# Minibinder variants against an IraD/Gp25-like domain

The target was an IraD/Gp25-like domain-containing protein from Pseudomonadota.

Target sequence: MTLGMNVTTGTAIADLEDHVRQSIADIITTPIGSRVMRREYGSLVPDLIDQPLNRTTVLRLYAATAAAIMRWEPRVKIAGIQMGFNAPAGATVEVKCSLLDADLTITVPVGSTA

Starting binder sequence: MSEKALKKVLKLFDKHENNIPVDRMKELYDLFQEYNSKHYKIMHKIIKNAKKGDEKEGKKLMKKIEKNEEDFFKKLEKSVKKILSQ

Backbone model:
């Protein structure tokens, strides 16, 4: 009991961070309309990344990512969103946010042609 | 941000595709960050209020969400137009 309470608190925070990391990745990579029972869930990011890259692509990706996270993972405070270019075949979205007192950085591949 | 508000933002950027100078994009990111921070604060209050069950305060907070969204779009649109007029 006593050992579990101290360890459980630390473990619960780590588990929450892991769930939030997975939640954010899932939100960003799920095209809106692709889930049968929750068609609003997800983001426009998969649709936007299919378009040619230009100066406004970064702004549109920022807006779509922020909107989706704010809607579907409201527990985090977004601190920053940056696009990383890995090669013509792929891109990444880096999300910096905070959850309670913890800073999180999640890097999500978004342009894979797998 | 609501789906309607997001579509308005994306349409604004589509209209001005490639015309926004790279060195002016930080101004737009700053507006987004201001909006994100305000939205988070209001959402935090909504979550706390939901535990209390105060319907009147809940409706007031939802109106603040809508107002913050409207204010953000107006600021964003004005900033984009100003940038493009320079």
């Amino acid at each position: 009991m006593t050992l579990g309470m101290n360890v459980t608190t630390g473990t619960a925070i780590a588990d929450l961070e892991d769930h939030v990391r997975q939640s954010i990745a899932d939100i960003i990579t799920t095209p809106i309309g692709s889930r049968v029972m929750r068609r609003e869930y997800g983001s426009l990011v998969p649709d936007l990344i299919d378009q040619p890259l230009n100066r406004t692509t970064v702004l549109r990706l920022y807006a779509a990512t922020a909107a989706a996270i704010m809607r579907w993972e409201p527990r985090v405070k977004i601190a920053g969103i940056q696009m990383g270019f890995n090669a013509p075949a792929g891109a990444t979205v880096e999300v910096k946010c905070s959850l309670l007192d913890a800073d999180l950085t999640i890097t999500v591949p978004v342009g894979s042609t797998a | 941000m609501s789906e309607k508000a997001l579509k308005k933002v994306l349409k604004l950027f589509d209209k001005h595709e490639n015309n926004i100078p790279v060195d002016r994009m930080k101004e737009l990111y700053d507006l987004f960050q201001e909006y994100n921070s305000k939205h988070y604060k209001i959402m935090h209050k909504i979550i706390k209020n939901a535990k209390k069950g105060d319907e009147k305060e809940g409706k007031k907070l939802m109106k603040k969400i809508e107002k913050n969204e409207e204010d953000f779009f107006k600021k964003l649109e004005k900033s984009v137009k100003k940038i493009l007029s320079q």

All structures and binding changes came from a model's prediction of each variant's interface, not from measurement.

## The two binder helices and the loop between them

Round 1 applied L6I+H44Q to the starting binder. Leu6, in helix 1, had rested against target Leu44, Ala63, Ala64 and Ala67, while His44, in helix 2, had no steady partner. The result was a large predicted gain, and this variant became the template.

Ile6 kept the same neighbours, and Gln44 hydrogen-bonded to the backbone of target Pro74. Binder Glu3, Leu10 and Met43 also picked up contacts with target Ile32, Leu44 and Pro74, respectively. A better hydrophobic fit, the new hydrogen bond or both may have been responsible.

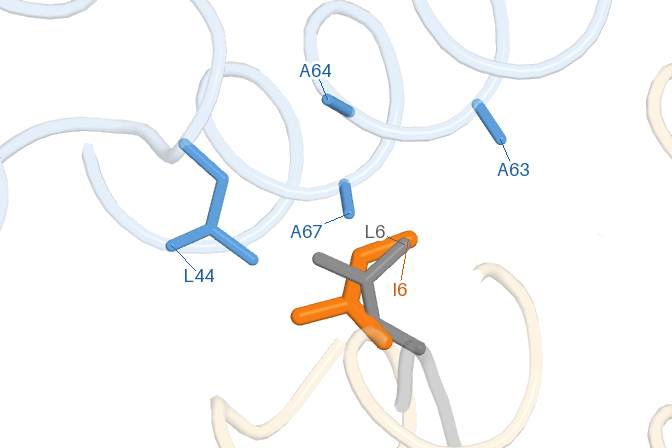
L6I beside target Leu44, Ala63, Ala64 and Ala67, with the old side chain gray, the new one orange and target residues blue. The close-ups each come from a single predicted structure, whose polar contacts are dashed; a bond that most other predictions lack is treated as absent in the text.

Round 2 made M25S+Y40Q in helix 2. Binder Met25 had only grazed target Arg55 and Leu59, whereas Tyr40 lay against target Val76 and Lys77. Predicted affinity was far lower than the template's, and the binder could not be placed reliably. Both mutations traded nonpolar surface for a polar group, a plausible cost that could not be assigned to either alone.

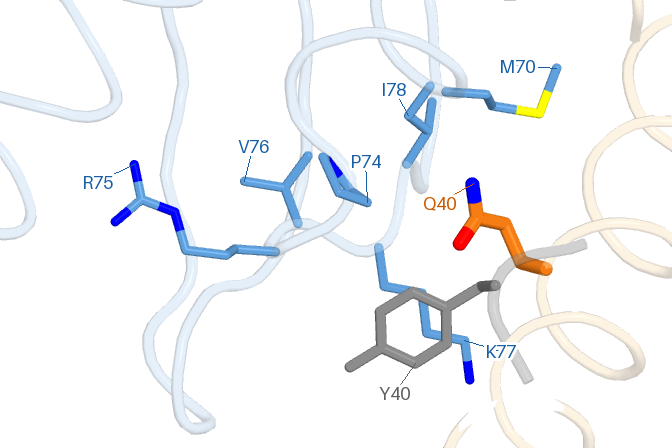
Y40Q with target Met70 and the stretch from Pro74 to Ile78.

In round 3, H39F+Y40L changed adjacent residues of helix 2. His39 had leaned on target Met70 and hydrogen-bonded to its backbone, next to Tyr40 on target Val76 and Lys77. The pair was predicted to impair binding severely, and no dependable complex emerged. Hydrophobic character at these two positions was apparently not enough.

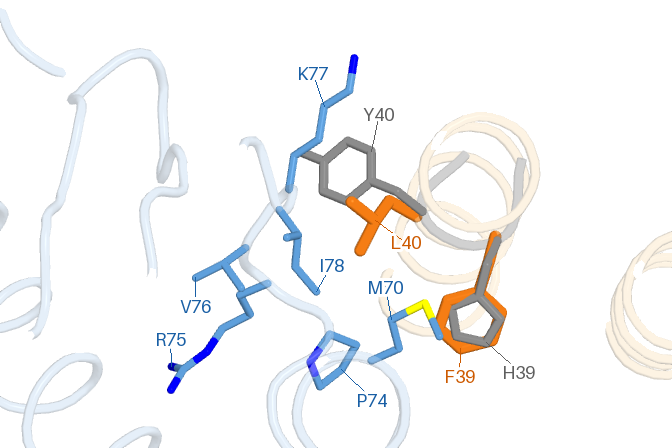
H39F+Y40L overlaid on the template's pose, near target Met70, Val76 and Lys77.

Round 4 tested P21Y in the binder's connecting loop, where proline had brushed target Arg55. A large predicted loss followed, with no trustworthy arrangement of the two chains. So faint a contact did not explain the result; proline's restricted backbone may have helped shape the turn between the helices.

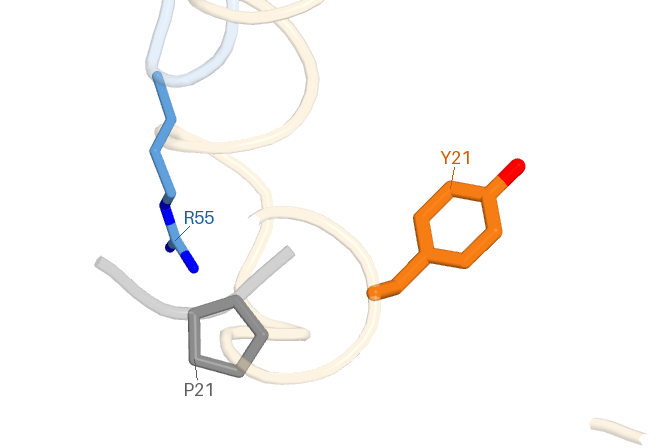
P21Y superimposed on the template's pose, beside target Arg55.

Round 5 combined I6M+E17D in helix 1. Ile6 had sat among target Leu44, Ala63, Ala64 and Ala67, and Glu17 had touched and hydrogen-bonded to target Asn54. The predicted effect was strongly negative, and the binding geometry was uncertain. Long, flexible methionine may have suited the alanine-rich patch poorly, though aspartate, which is less favorable in helices than glutamate, could also have contributed.

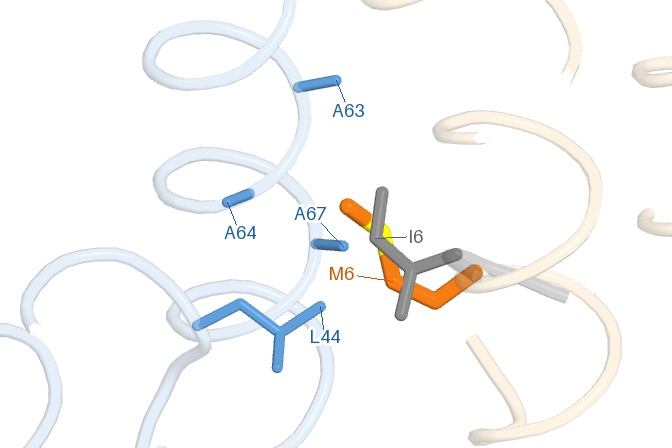
I6M among target Leu44, Ala63, Ala64 and Ala67.

## The two ends of the site, near target Met70 and Arg55

Round 6 introduced H39N, replacing the helix 2 histidine that lay on target Met70 and bonded to its backbone. The mutation was predicted to be harmless but offered no advantage, so the template stayed as it was. Asn39 still touched target Met70 without the hydrogen bond, suggesting that this bond was dispensable.

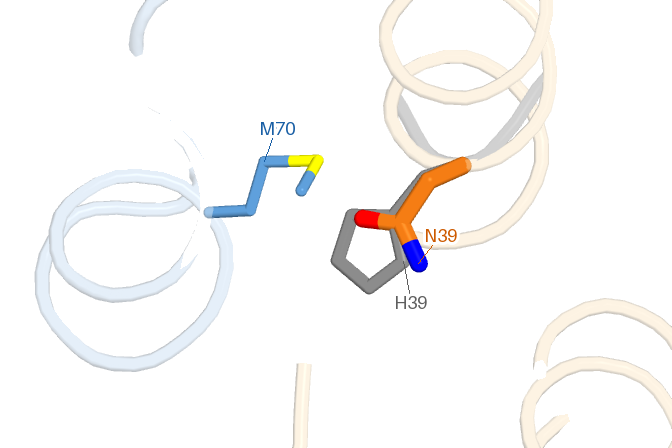
H39N next to target Met70.

Round 7 paired N18K+Y40E. Binder Asn18, at the end of helix 1, had lightly touched target Arg55 and Thr56, and Tyr40 had covered target Val76 and Lys77. Together they were predicted to be very harmful, leaving the binder without a well-defined position. Lysine may have been repelled by target Arg55, or the aromatic ring may have been missed. Any attraction between the new glutamate and target Lys77 did not compensate.

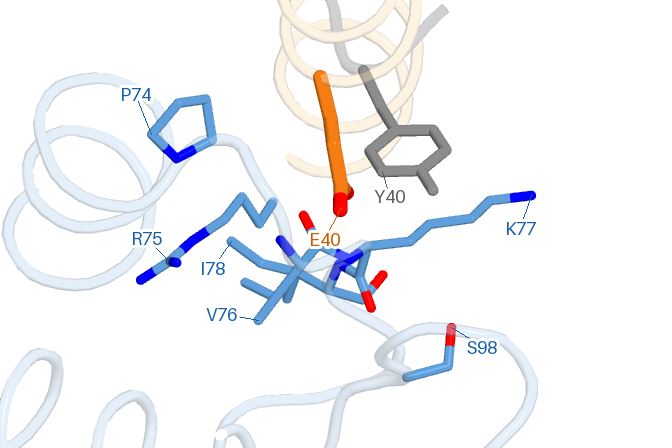
Y40E laid over the template's pose, with target Pro74 to Ile78 and Ser98.

In round 8, M1E+M43E replaced the binder's N-terminal Met1, which touched target Ala67, and Met43 of helix 2, which met target Pro74. Predicted affinity fell sharply, and the model found no convincing complex. Both partners were nonpolar, so a carboxylate at either site may have given up water with little in return.

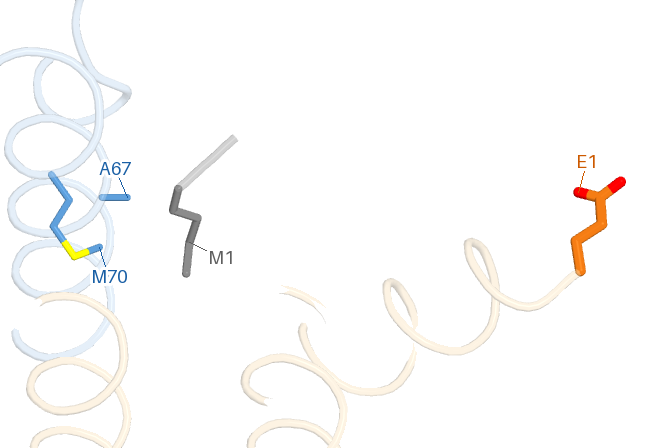
M1E mapped onto the template's pose, near target Ala67 and Met70.

Round 9 returned to the connecting loop with P21E, at the proline that skimmed target Arg55. The predicted loss was large, and the binder's placement was unresolved. A potentially complementary charge fared as tyrosine had, consistent with proline mattering for the shape of the loop.

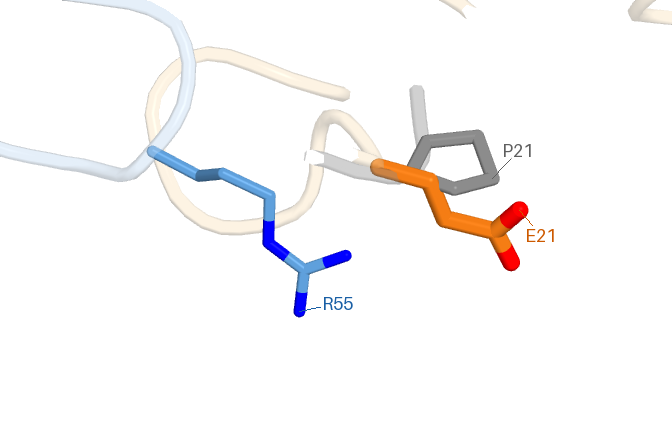
P21E overlaid on the template's pose, alongside target Arg55.

Round 10 changed both helices with E17W+I47Q. Binder Glu17 had hydrogen-bonded to target Asn54, and Ile47 had rested on target Pro74. This combination was predicted to impair binding greatly and gave no reliable structure of the complex. Tryptophan might have crowded one end of the site, or glutamine might have weakened nonpolar contact at the other.

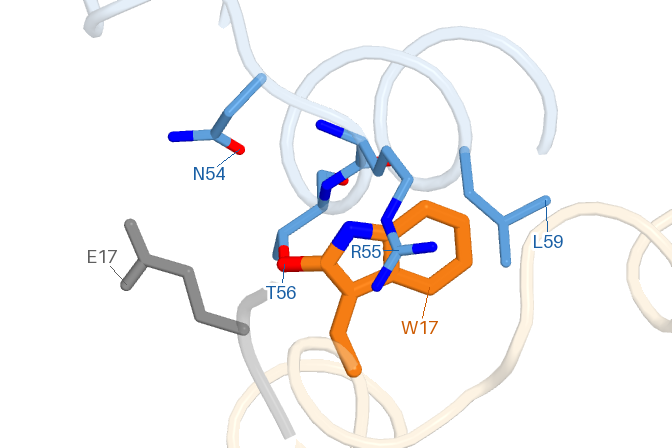
E17W with target Asn54, Arg55, Thr56 and Leu59.

## The target's central helical face

Round 11 tried L10Y in helix 1, where leucine had nestled against target Leu44, Leu48 and Arg60. The predicted effect was strongly negative.

Tyr10 retained those partners and added target Ala64, while binder Met25 settled against target Arg55. However, binder Ile6 lost target Leu44 and Ala64, and Glu3 lost target Ile32. The larger ring probably displaced its neighbour on the helix, gaining contact locally at the expense of the wider fit.

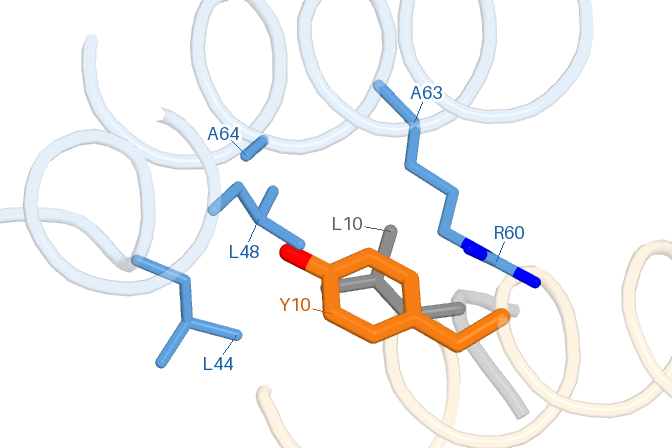
L10Y amid target Leu44, Leu48, Arg60, Ala63 and Ala64.

Round 12 made Y29K+H39K in helix 2. Tyr29 had lain across target Leu59 and Tyr62, and His39 against target Met70. Predicted affinity was much lower, with no clear binding mode. Lysines were probably poor partners for these nonpolar side chains, although the two mutations were not tested separately.

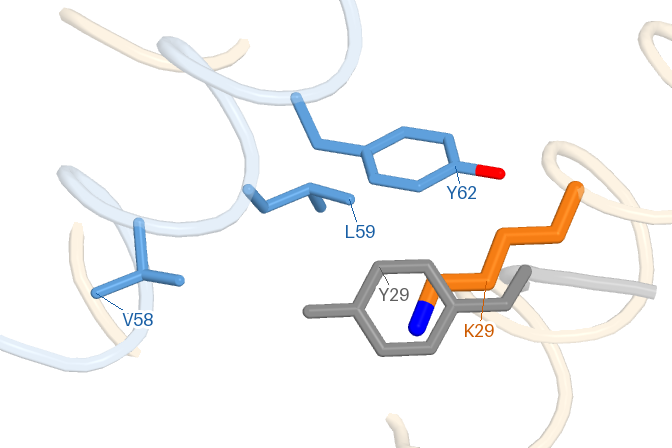
Y29K facing target Val58, Leu59 and Tyr62.

In round 13, I6W+Y29R altered the binder's contacts with the patch around target Ala64 and with target Leu59 and Tyr62, respectively. It brought a large predicted loss, and the chains could not be docked with confidence. Tryptophan may have been too big for the space isoleucine filled, while arginine put a charge where an aromatic ring had been.

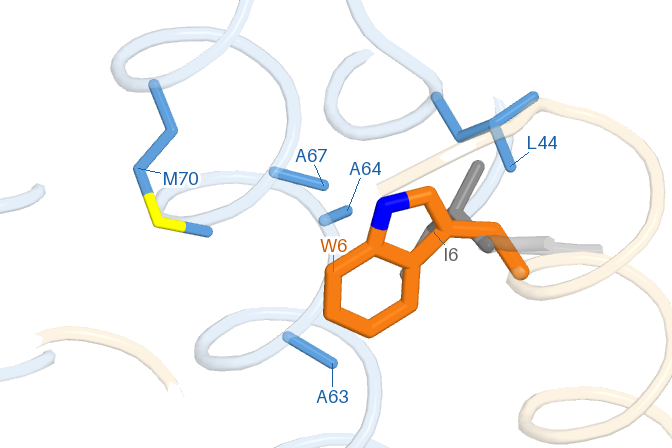
I6W with target Leu44, Ala63, Ala64, Ala67 and Met70.

Round 14 tested F32S at the helix 2 phenylalanine that pressed against target Tyr62 and Ala63. This single mutation was predicted to be very harmful, and no credible interface remained. Small, polar serine presumably could not fill the ring's place in the middle of the hydrophobic surface.

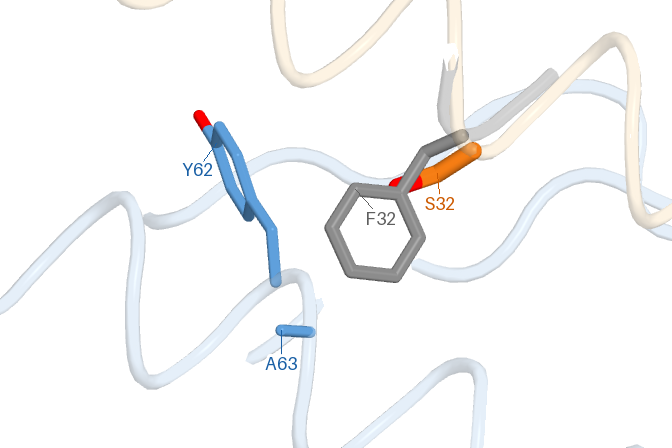
F32S opposite target Tyr62 and Ala63.

## Around target Asn54 to Arg60

Round 15 introduced N18G at the end of helix 1, where asparagine had made only glancing contact with target Arg55 and Thr56. Predicted affinity dropped steeply, and the binder's position became uncertain. The template's contacts did not account for so large an effect. Asparagine may have helped organize the adjoining turn and its polar groups.

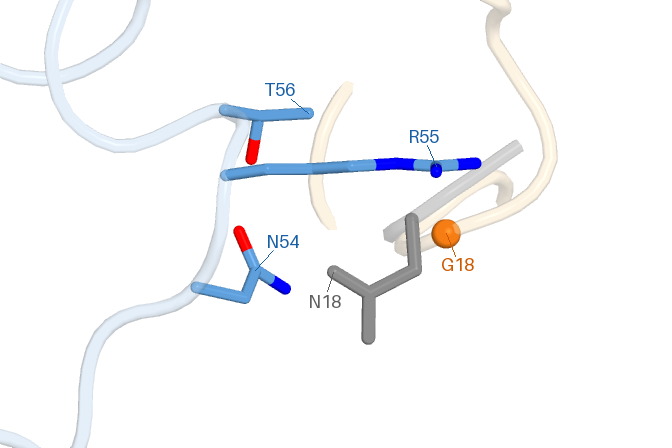
N18G near target Asn54, Arg55 and Thr56.

Round 16 examined E17Y, replacing the helix 1 glutamate that bonded to target Asn54. It was predicted to impair binding severely and yielded no dependable pose. As with the tryptophan variant, a bulky ring may have kept the binder from approaching the start of the target helix.

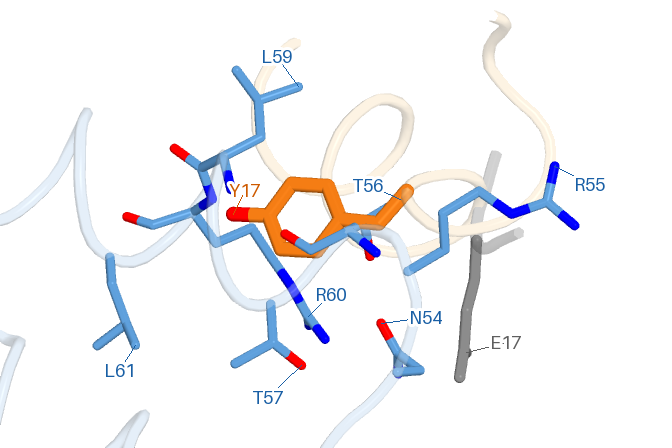
E17Y superimposed on the template's pose, with target residues including Asn54, Arg55, Thr56 and Leu59.

In round 17, F13A shortened the helix 1 side chain that had lain over target Leu59 and Arg60. The outcome was a large predicted loss, without a reliable placement of the binder. A methyl group probably could not replace the ring's coverage of the leucine and the arginine's aliphatic stem.

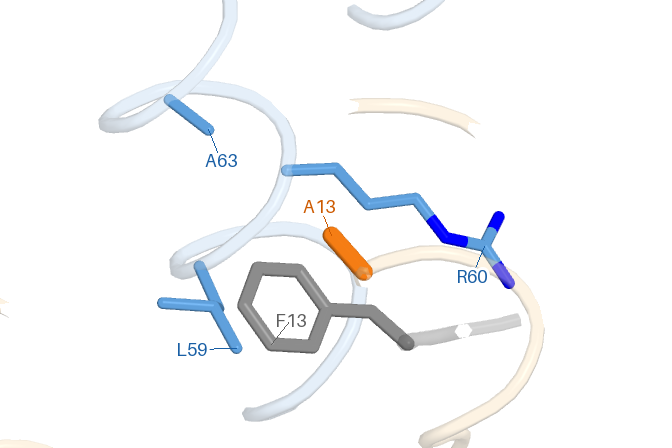
F13A beside target Leu59, Arg60 and Ala63.

Round 18 made L28F in helix 2, at a leucine touching target Leu59. The predicted effect was negative, though less so than in the preceding round. Phe28 kept that contact, binder His16 and Glu17 gained backbone hydrogen bonds to target Thr56, and Met25 met target Arg55. These additions did not explain the loss; the ring may have strained the fit between the binder's helices.

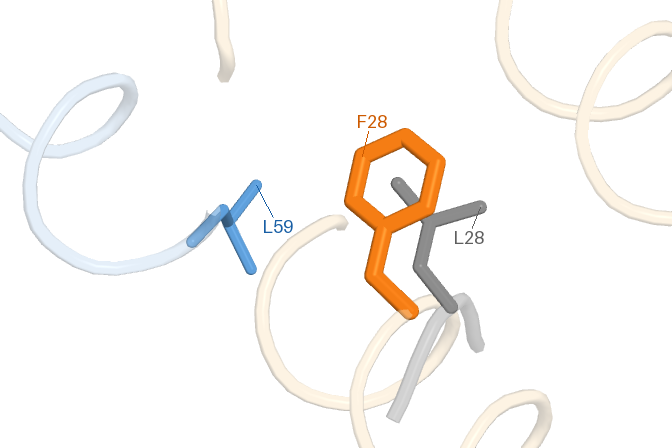
L28F against target Leu59.

Round 19 tested E17G, removing the helix 1 side chain that had touched and hydrogen-bonded to target Asn54. The mutation was predicted to improve binding, and the variant became the template.

Gly17 only brushed target Arg55, Thr56 and Leu59. Binder Leu10 and Phe13 gained backbone hydrogen bonds to target Arg60 and Thr56, respectively, and Phe13 reached target Ala63. Meanwhile, binder Glu3, Leu10 and Leu28 lost their respective contacts with target Ile32, Leu48 and Leu59. Glycine probably gave helix 1 room to settle differently, which would also fit the predicted losses with aromatic residues here.

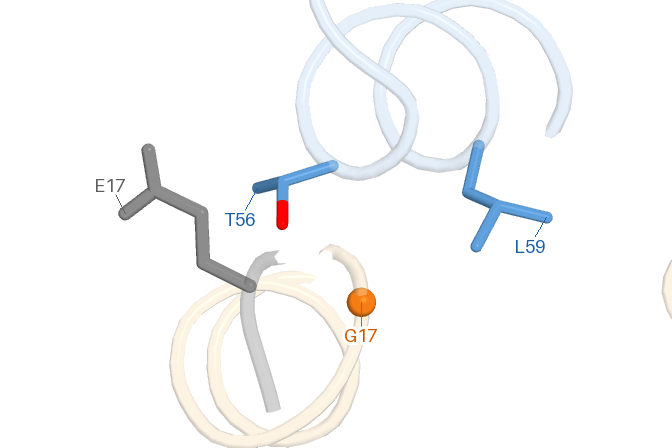
E17G with the previous binder laid onto the new pose, near target Thr56 and Leu59.

## What this target wants from a binder

The best design overall carried L6I+E17G+H44Q, a large predicted gain over the start, and its interface was modelled with confidence.

Final binder sequence: MSEKAIKKVLKLFDKHGNNIPVDRMKELYDLFQEYNSKHYKIMQKIIKNAKKGDEKEGKKLMKKIEKNEEDFFKKLEKSVKKILSQ

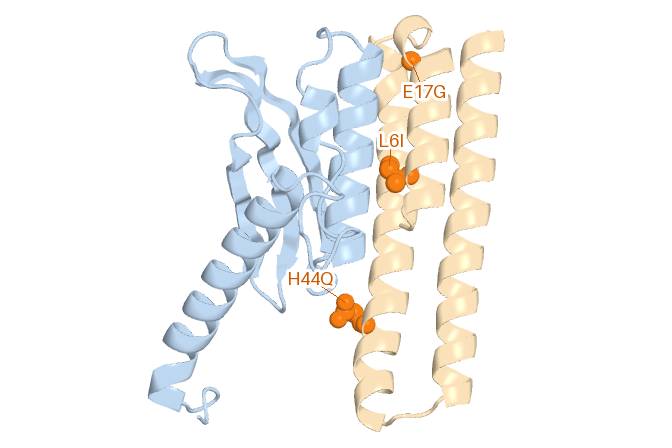
The whole final complex, with the target pale blue, the binder pale orange and the side chains that differ from the start as orange spheres.

The predictions favored a closely fitted hydrophobic face along the target helix. On the binder, this meant aliphatic Ile6 and Leu10 near target Leu44, and aromatic Phe13, Tyr29 and Phe32 over target Leu59, Arg60, Tyr62 and Ala63. Single mutations supported Leu10, Phe13 and Phe32 most directly.

At one end, the favored binder placed Tyr40 on target Val76 and Lys77, nonpolar Met43 and Ile47 on target Pro74, and the Gln44 amide at that proline's backbone, although this evidence came only from paired mutations. Binder position 39 accepted histidine or asparagine. At the other end, the predictions favored binder Gly17, Pro21 and Asn18, whose final contacts included hydrogen bonds with target Arg55 and Thr56.

They argued against aromatic bulk at binder positions 10, 17 and 28, against shrinking the central phenylalanines and, less directly, against charges facing nonpolar patches. Added contacts did not by themselves mean higher predicted affinity: each side chain apparently also had to leave room for its neighbours to fit.